# Editing a nanobody against an ArsR family regulator

The starting design was a 116-residue nanobody set against the strands and loops of an ArsR family transcriptional regulator from Actinomycetes.

Target: MSASAGLSPAATRDTQDLAKVLRVIADPVRLQLIALLADAPDQEACVCDLVEGTGLTQPTISHHLKKIHEVGLLDRERRGVWVYYRLRDGAMDAVAQQFSALGRPGA

Starting design: QVQLQESGGGLVQAGGSLRLSCAASGNVNSRNIFGWYRQAPGKEREFVAGIRPGGTGYADSVKGRFTISRDNAKNTVYLQMNSLKPEDTAVYYCAAWGGRPGSQYWGQGTQVTVSS

In silico complex, binder last:
Amino acid sequence: MSASAGLSPAATRDTQDLAKVLRVIADPVRLQLIALLADAPDQEACVCDLVEGTGLTQPTISHHLKKIHEVGLLDRERRGVWVYYRLRDGAMDAVAQQFSALGRPGA
Amino acid sequence: QVQLQESGGGLVQAGGSLRLSCAASGNVNSRNIFGWYRQAPGKEREFVAGIRPGGTGYADSVKGRFTISRDNAKNTVYLQMNSLKPEDTAVYYCAAWGGRPGSQYWGQGTQVTVSS
């Protein structure tokens, strides 16, 4: 039994959600993609440009971007024949705030 | 915020040509992505052609007949339509993407009618 007496269900749910995000981004390629998006104009890029910028195959890049998108860090948009991903405003800051809060007594 | 205004539509005989224009104003820059879509009566709006920095793309039904281009100095996107067919009859819409916050913008449309 791993449950602790006194922990609230909201605090337990928050750590489960944070762990999902952390598991997804604990990957060098995914961190590289996030960094590339963060540095791009408007924090967005076409999948085609990310293929060129990384030297990885398009299926590989698309797989990683889909995983990052599924945990809420990216927006995805089809523009004509192109698929664009954008780093959502404040998304990485929100993850950082949740992570920092774990190391603090109940504020 | 981007405003788009199409022009150049009209009536043309099959085999003929038209050039559509889409004038863009507002928060426009060279990174904006533009596209042309069309909607025939009773059908869903469909992609026709798109242009971005570094490339263009076309629907299979128009490849080789239609050409999209952009004049950055005029902030205007063009659709050159050659070898027109009656099935090209539709309202043609210009669309734009890009910028922060990114969202899709649409013009009001211009009618193209191709008679046999």

All structures and changes in binding were computed, not measured. Numbering is sequential along each chain, and residues belong to the binder unless labelled as the target's.

In CDR1, R31 met target P41 and D42, while I33 rested on target R79, W82 and Y84. Framework F47 covered target G80 and V81, and R52 in CDR2 paired with target D49. In CDR3, W97 lay against target E77 and R79, G99 hydrogen-bonded to target R86, and R100 reached target D42, Q43 and D89. Each step edited the best design so far, called the incumbent.

## Step 1

The edits were R to I at position 52 and G to D at position 57. R52 had a salt bridge to target D49 and met target W82 and Y84; G57 grazed target V81 and W82. Predicted binding became far weaker, with no reliable pose. Losing the salt bridge plausibly contributed, but neither edit was isolated.

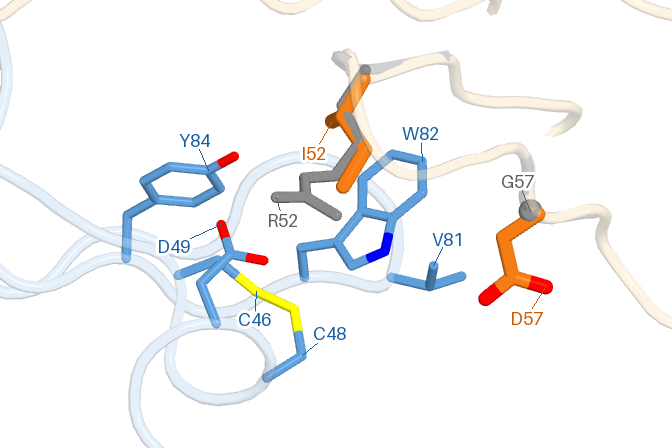
R52I and G57D are overlaid on the earlier pose near target D49, V81 and W82, with old side chains gray, new ones orange and target residues blue. Only one of the repeated predictions is pictured each time, with dashes for its possible hydrogen bonds; the text goes by what most predictions agree on, which may be fewer bonds.

## Step 2

This step combined R to L at position 52, T to V at position 56 and R to F at position 100. Both arginines formed salt bridges, while T56 brushed target W82. The edits severely impaired modelled binding and left no dependable pose. Hydrophobic side chains probably suited the target's acidic groups poorly.

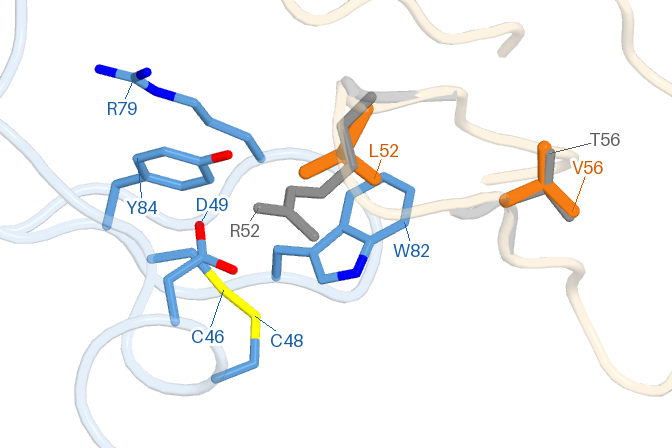
R52L and T56V are overlaid on the earlier pose near target D49, W82 and Y84.

## Step 3

G to D at position 98 replaced a CDR3 residue that skimmed target R79. The variant underperformed the incumbent in predicted binding. Its pose was uncertain, so repulsion from nearby target E44 was only a possibility.

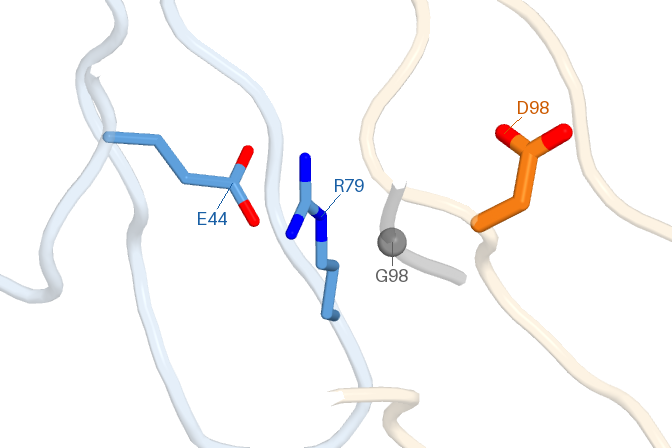
G98D is shown with target E44 and R79.

## Step 4

W to G at position 97 removed the ring lying against target E77 and R79. This appeared highly unfavorable to computed binding. No reliable pose emerged, suggesting that the broad indole surface helped seat CDR3.

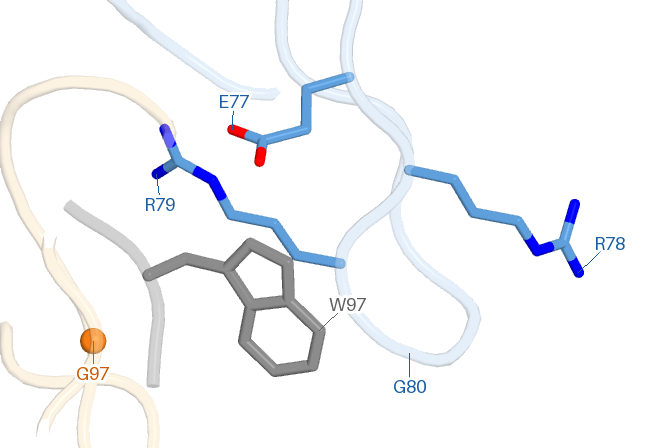
W97G is shown with target E77, R78, R79 and G80.

## Step 5

The edits were G to P at position 98, G to P at position 99 and P to G at position 101. G99's backbone bonded to target R86, while G98 and P101 grazed target R79 and R86, respectively. Binding was predicted to tighten, and all three were kept.

G99's bond and F47's contact with target G80 disappeared, but W97 gained target G80, and R100 gained packing against target R86 and a backbone hydrogen bond to target E44. Together, the edits probably reshaped the loop.

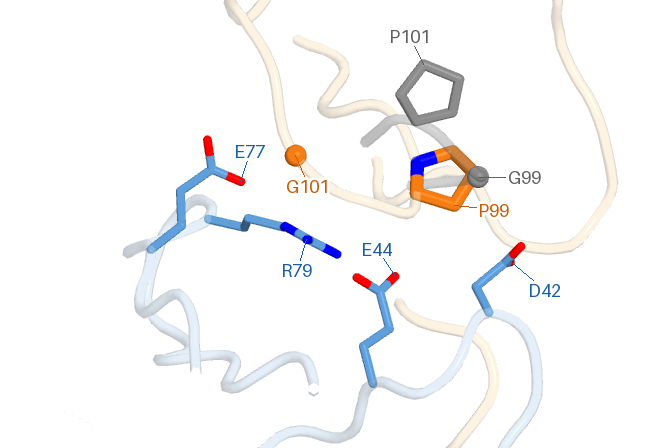
G99P and P101G are shown with target D42, E44, E77 and R79.

## Step 6

G to Y at position 55 enlarged a CDR2 residue at the edge of target W82. It made the modelled binder less sticky. Tyrosine only skimmed target D49, E52 and W82, perhaps adding bulk without useful packing.

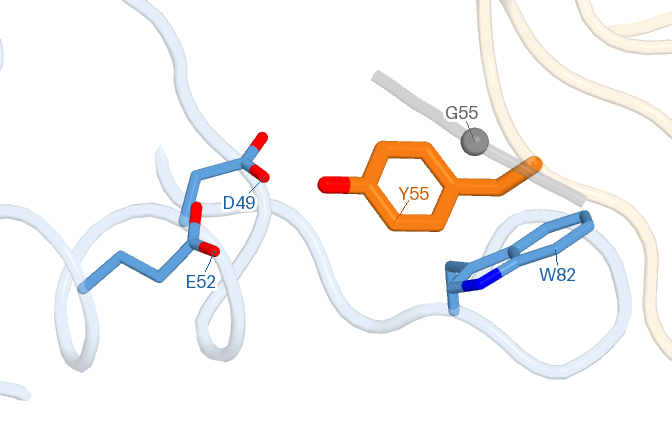
G55Y is shown with target D49, E52 and W82.

## Step 7

G to S at position 102 altered a CDR3 residue whose backbone hydrogen-bonded to target E77. The edit impaired predicted binding. The bond vanished, suggesting that it needed a backbone shape that glycine adopts more easily.

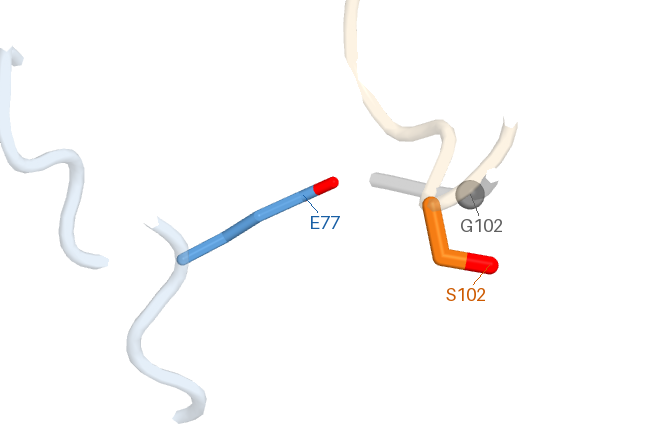
G102S is shown with target E77.

## Step 8

The edits were G to F at position 50, I to W at position 51 and T to V at position 56. Each old residue lightly touched target W82. Computed binding fell far short of the incumbent's, without a trustworthy pose. Two large rings may have crowded the base of CDR2.

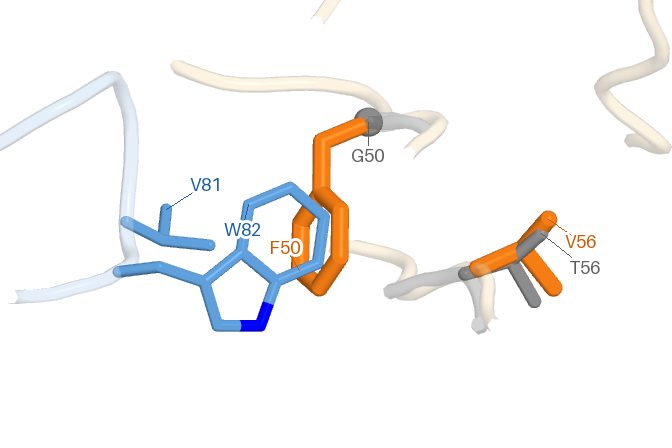
G50F and T56V are overlaid on the earlier pose near target V81 and W82.

## Step 9

Q to E at position 104 added a negative charge to a CDR3 site with no persistent target contact. The prediction was favorable to binding, and the edit was kept. Glutamate made no persistent contact either, leaving the gain unexplained.

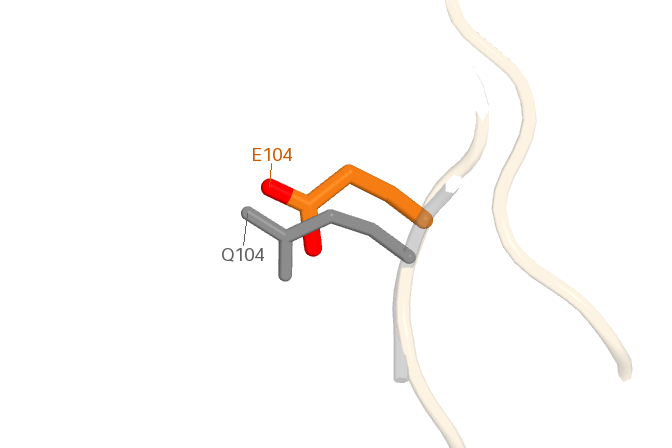
Q104E is shown with no target residue close enough to draw.

## Step 10

G to N at position 102 revisited the glycine bonded to target E77. Binding was expected to weaken. Like serine, asparagine lost the backbone bond, again suggesting a need for glycine's conformational freedom.

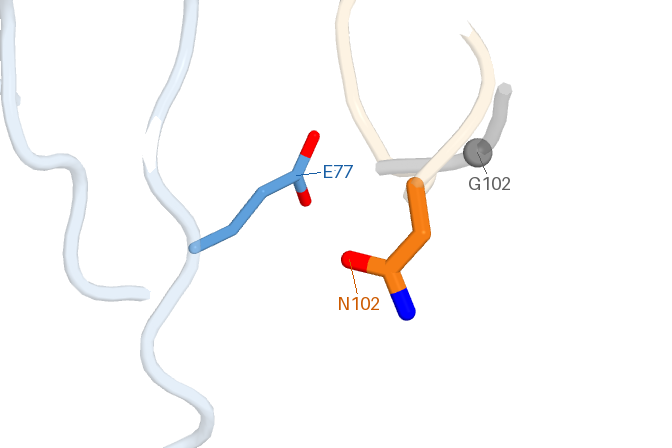
G102N is shown with target E77.

## Step 11

G to Y at position 57 put a ring where glycine grazed target W82. The modelled binder was about as sticky as before, so the incumbent stayed. Tyrosine lay against target V81 and W82, and R52 gained target C48, but this extra packing apparently added little.

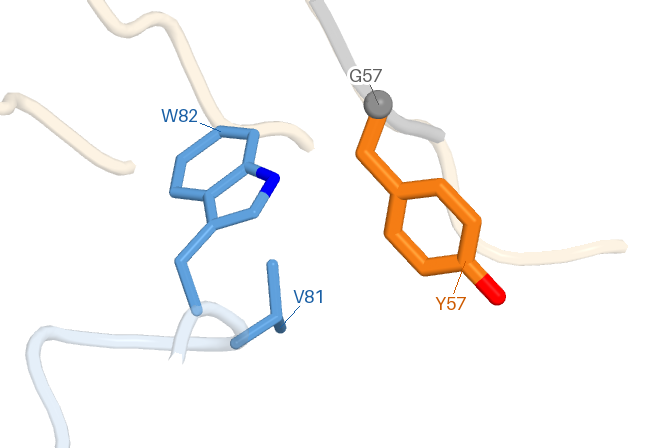
G57Y is shown with target V81 and W82.

## Step 12

I to V at position 33 shortened the side chain resting on target R79, W82 and Y84. It improved predicted binding and was carried forward. Valine kept the same partners, so the contacts did not explain the gain; it may simply have fitted with less strain.

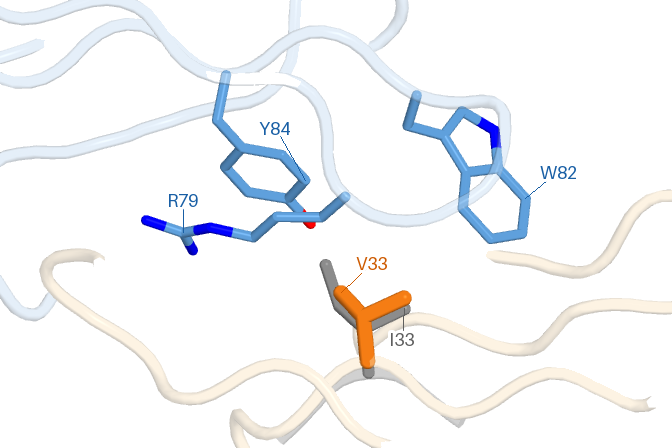
I33V is shown with target R79, W82 and Y84.

## Step 13

V to A at position 33 trimmed the same side chain further. The variant greatly underperformed the incumbent in computed binding. Alanine lost steady contact with the target, and R31's packing shifted from target D42 to P41. A methyl group was probably too short to reach the patch.

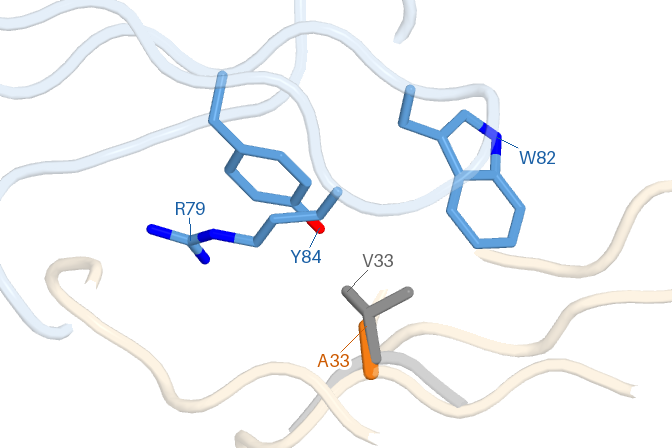
V33A is shown with target R79, W82 and Y84.

## Step 14

G to N at position 55 placed an amide where glycine brushed target W82. It seemed inconsequential for predicted binding and was not kept. Asparagine settled against target W82, and R52 gained packing with target C48 and a hydrogen bond to target Y84. R31 lost packing against target D42, possibly offsetting these gains.

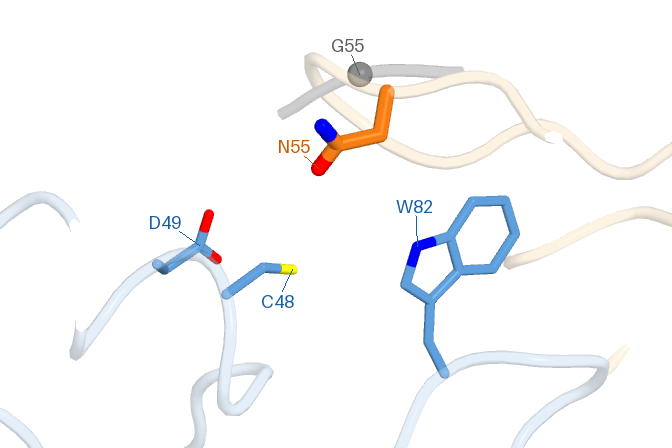
G55N is shown with target C48, D49 and W82.

## Step 15

R to K at position 100 changed a residue that lay against target D42 and R86, bonded to target E44 and paired with target D89. Binding was expected to be about the same, and arginine stayed. Lysine kept the packing and backbone bond but lost both the salt bridge and the close approach to target R86's positive charge, changes that may have cancelled.

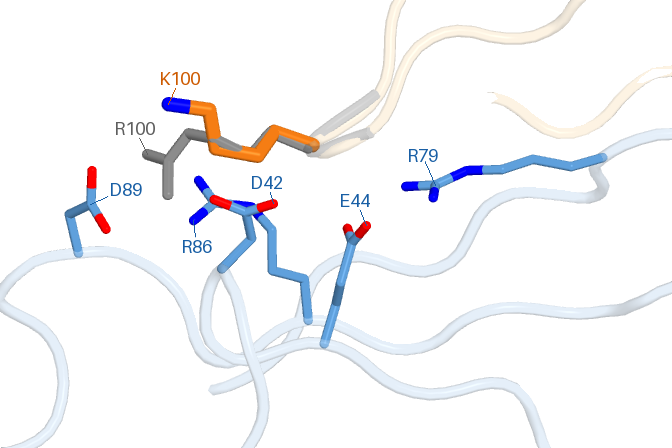
R100K is shown with target D42, E44, R86 and D89.

## Step 16

R to F at position 31 replaced a salt-bridge partner of target D42. The modelled binder became less sticky. Phenylalanine found no steady contact, and G102 lost its bond to target E77, although R100 gained one to target D42's backbone. This acidic loop probably preferred a positive partner.

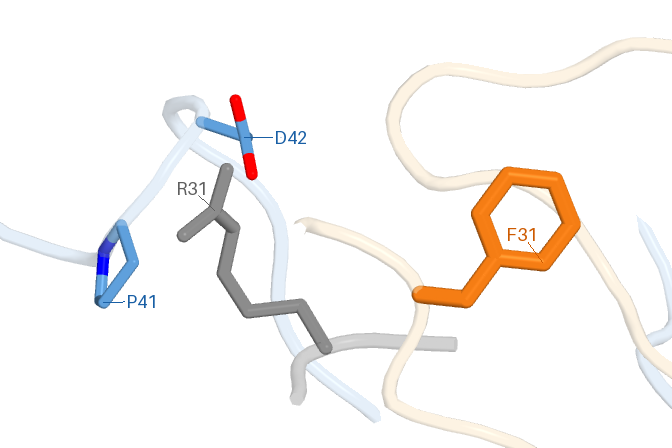
R31F is shown with target P41 and D42.

## Step 17

I to V at position 51 shortened a residue that skimmed target W82. It had essentially no effect on computed binding and was set aside. R52 gained target C48, but valine remained peripheral, which probably explained the tolerance.

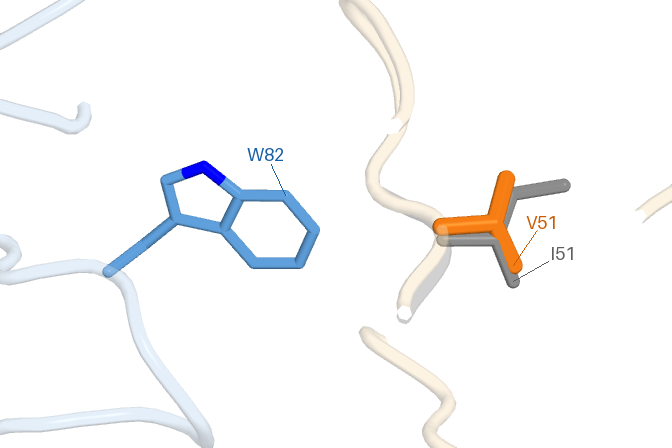
I51V is shown with target W82.

## Step 18

The edits were P to L at position 53 and G to K at position 101. P53 grazed target Y84, and G101 grazed target E44, E77 and R79. The variant trailed the incumbent in predicted binding. Neither new residue made firm contact, G102 lost its bond to target E77, and R31 lost packing against target D42. Either edit could have disturbed its loop.

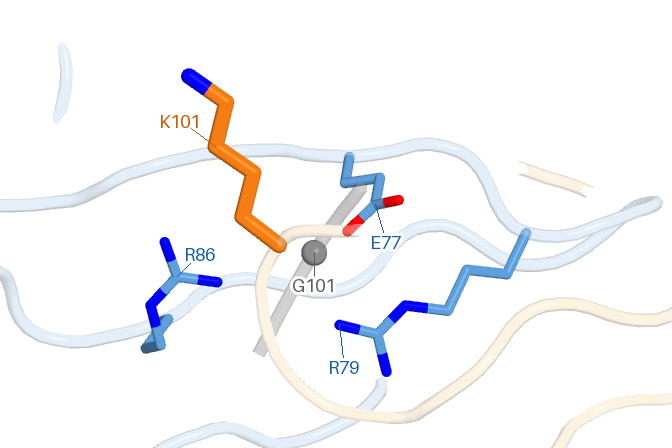
G101K is shown with target E77, R79 and R86.

## Step 19

N to T at position 32 was combined with G to N at position 55. N32 had no lasting target contact, and G55 brushed target W82. The pair appeared favorable to modelled binding and was kept.

The contact changes of step 14 returned, and R31 now lay against target P41. Because the position 55 edit alone had been neutral, T32 probably contributed, alone or with N55, despite making no steady target contact.

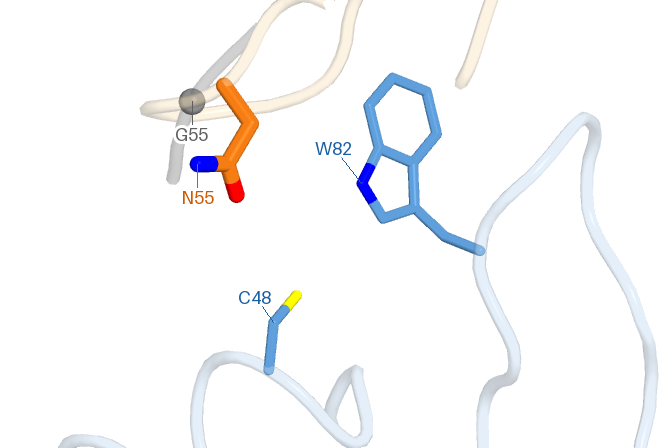
G55N is shown with target C48 and W82.

## The final design

The best design came from step 19 and was predicted to bind far better than the start, with a confidently modelled interface. It carried T32, V33, N55, P98, P99, G101 and E104.

Final design: QVQLQESGGGLVQAGGSLRLSCAASGNVNSRTVFGWYRQAPGKEREFVAGIRPGNTGYADSVKGRFTISRDNAKNTVYLQMNSLKPEDTAVYYCAAWPPRGGSEYWGQGTQVTVSS

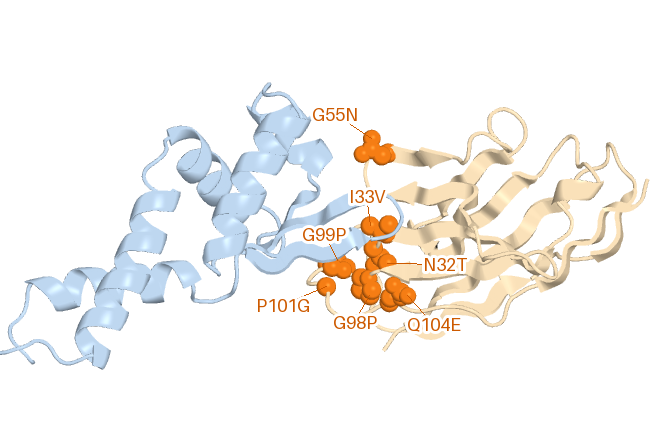
The final complex shows the target in pale blue, the binder in pale orange and side chains changed from the start as orange spheres.

## What this target wants

The predictions favored positive side chains facing the target's acidic groups: R31 at target D42, R52 at target D49, and arginine or lysine at position 100. The case for R52 rested on its contacts and on combined edits.

They also favored well-fitted packing. At position 33, against target R79, W82 and Y84, valine beat isoleucine and far surpassed alanine. W97 supplied a broad ring against target R79 and G80, while F47, never edited, covered target V81. CDR3 did best with P98, P99 and G101 as a set, and with glycine at position 102 bonding to target E77.

The models disfavored replacing the interface arginines with hydrophobic residues, stripping the side chain at position 33 or 97, and placing aspartate at 98, tyrosine at 55, or serine or asparagine at 102. Large rings at positions 50 and 51 were also suspect, though tested only in combination.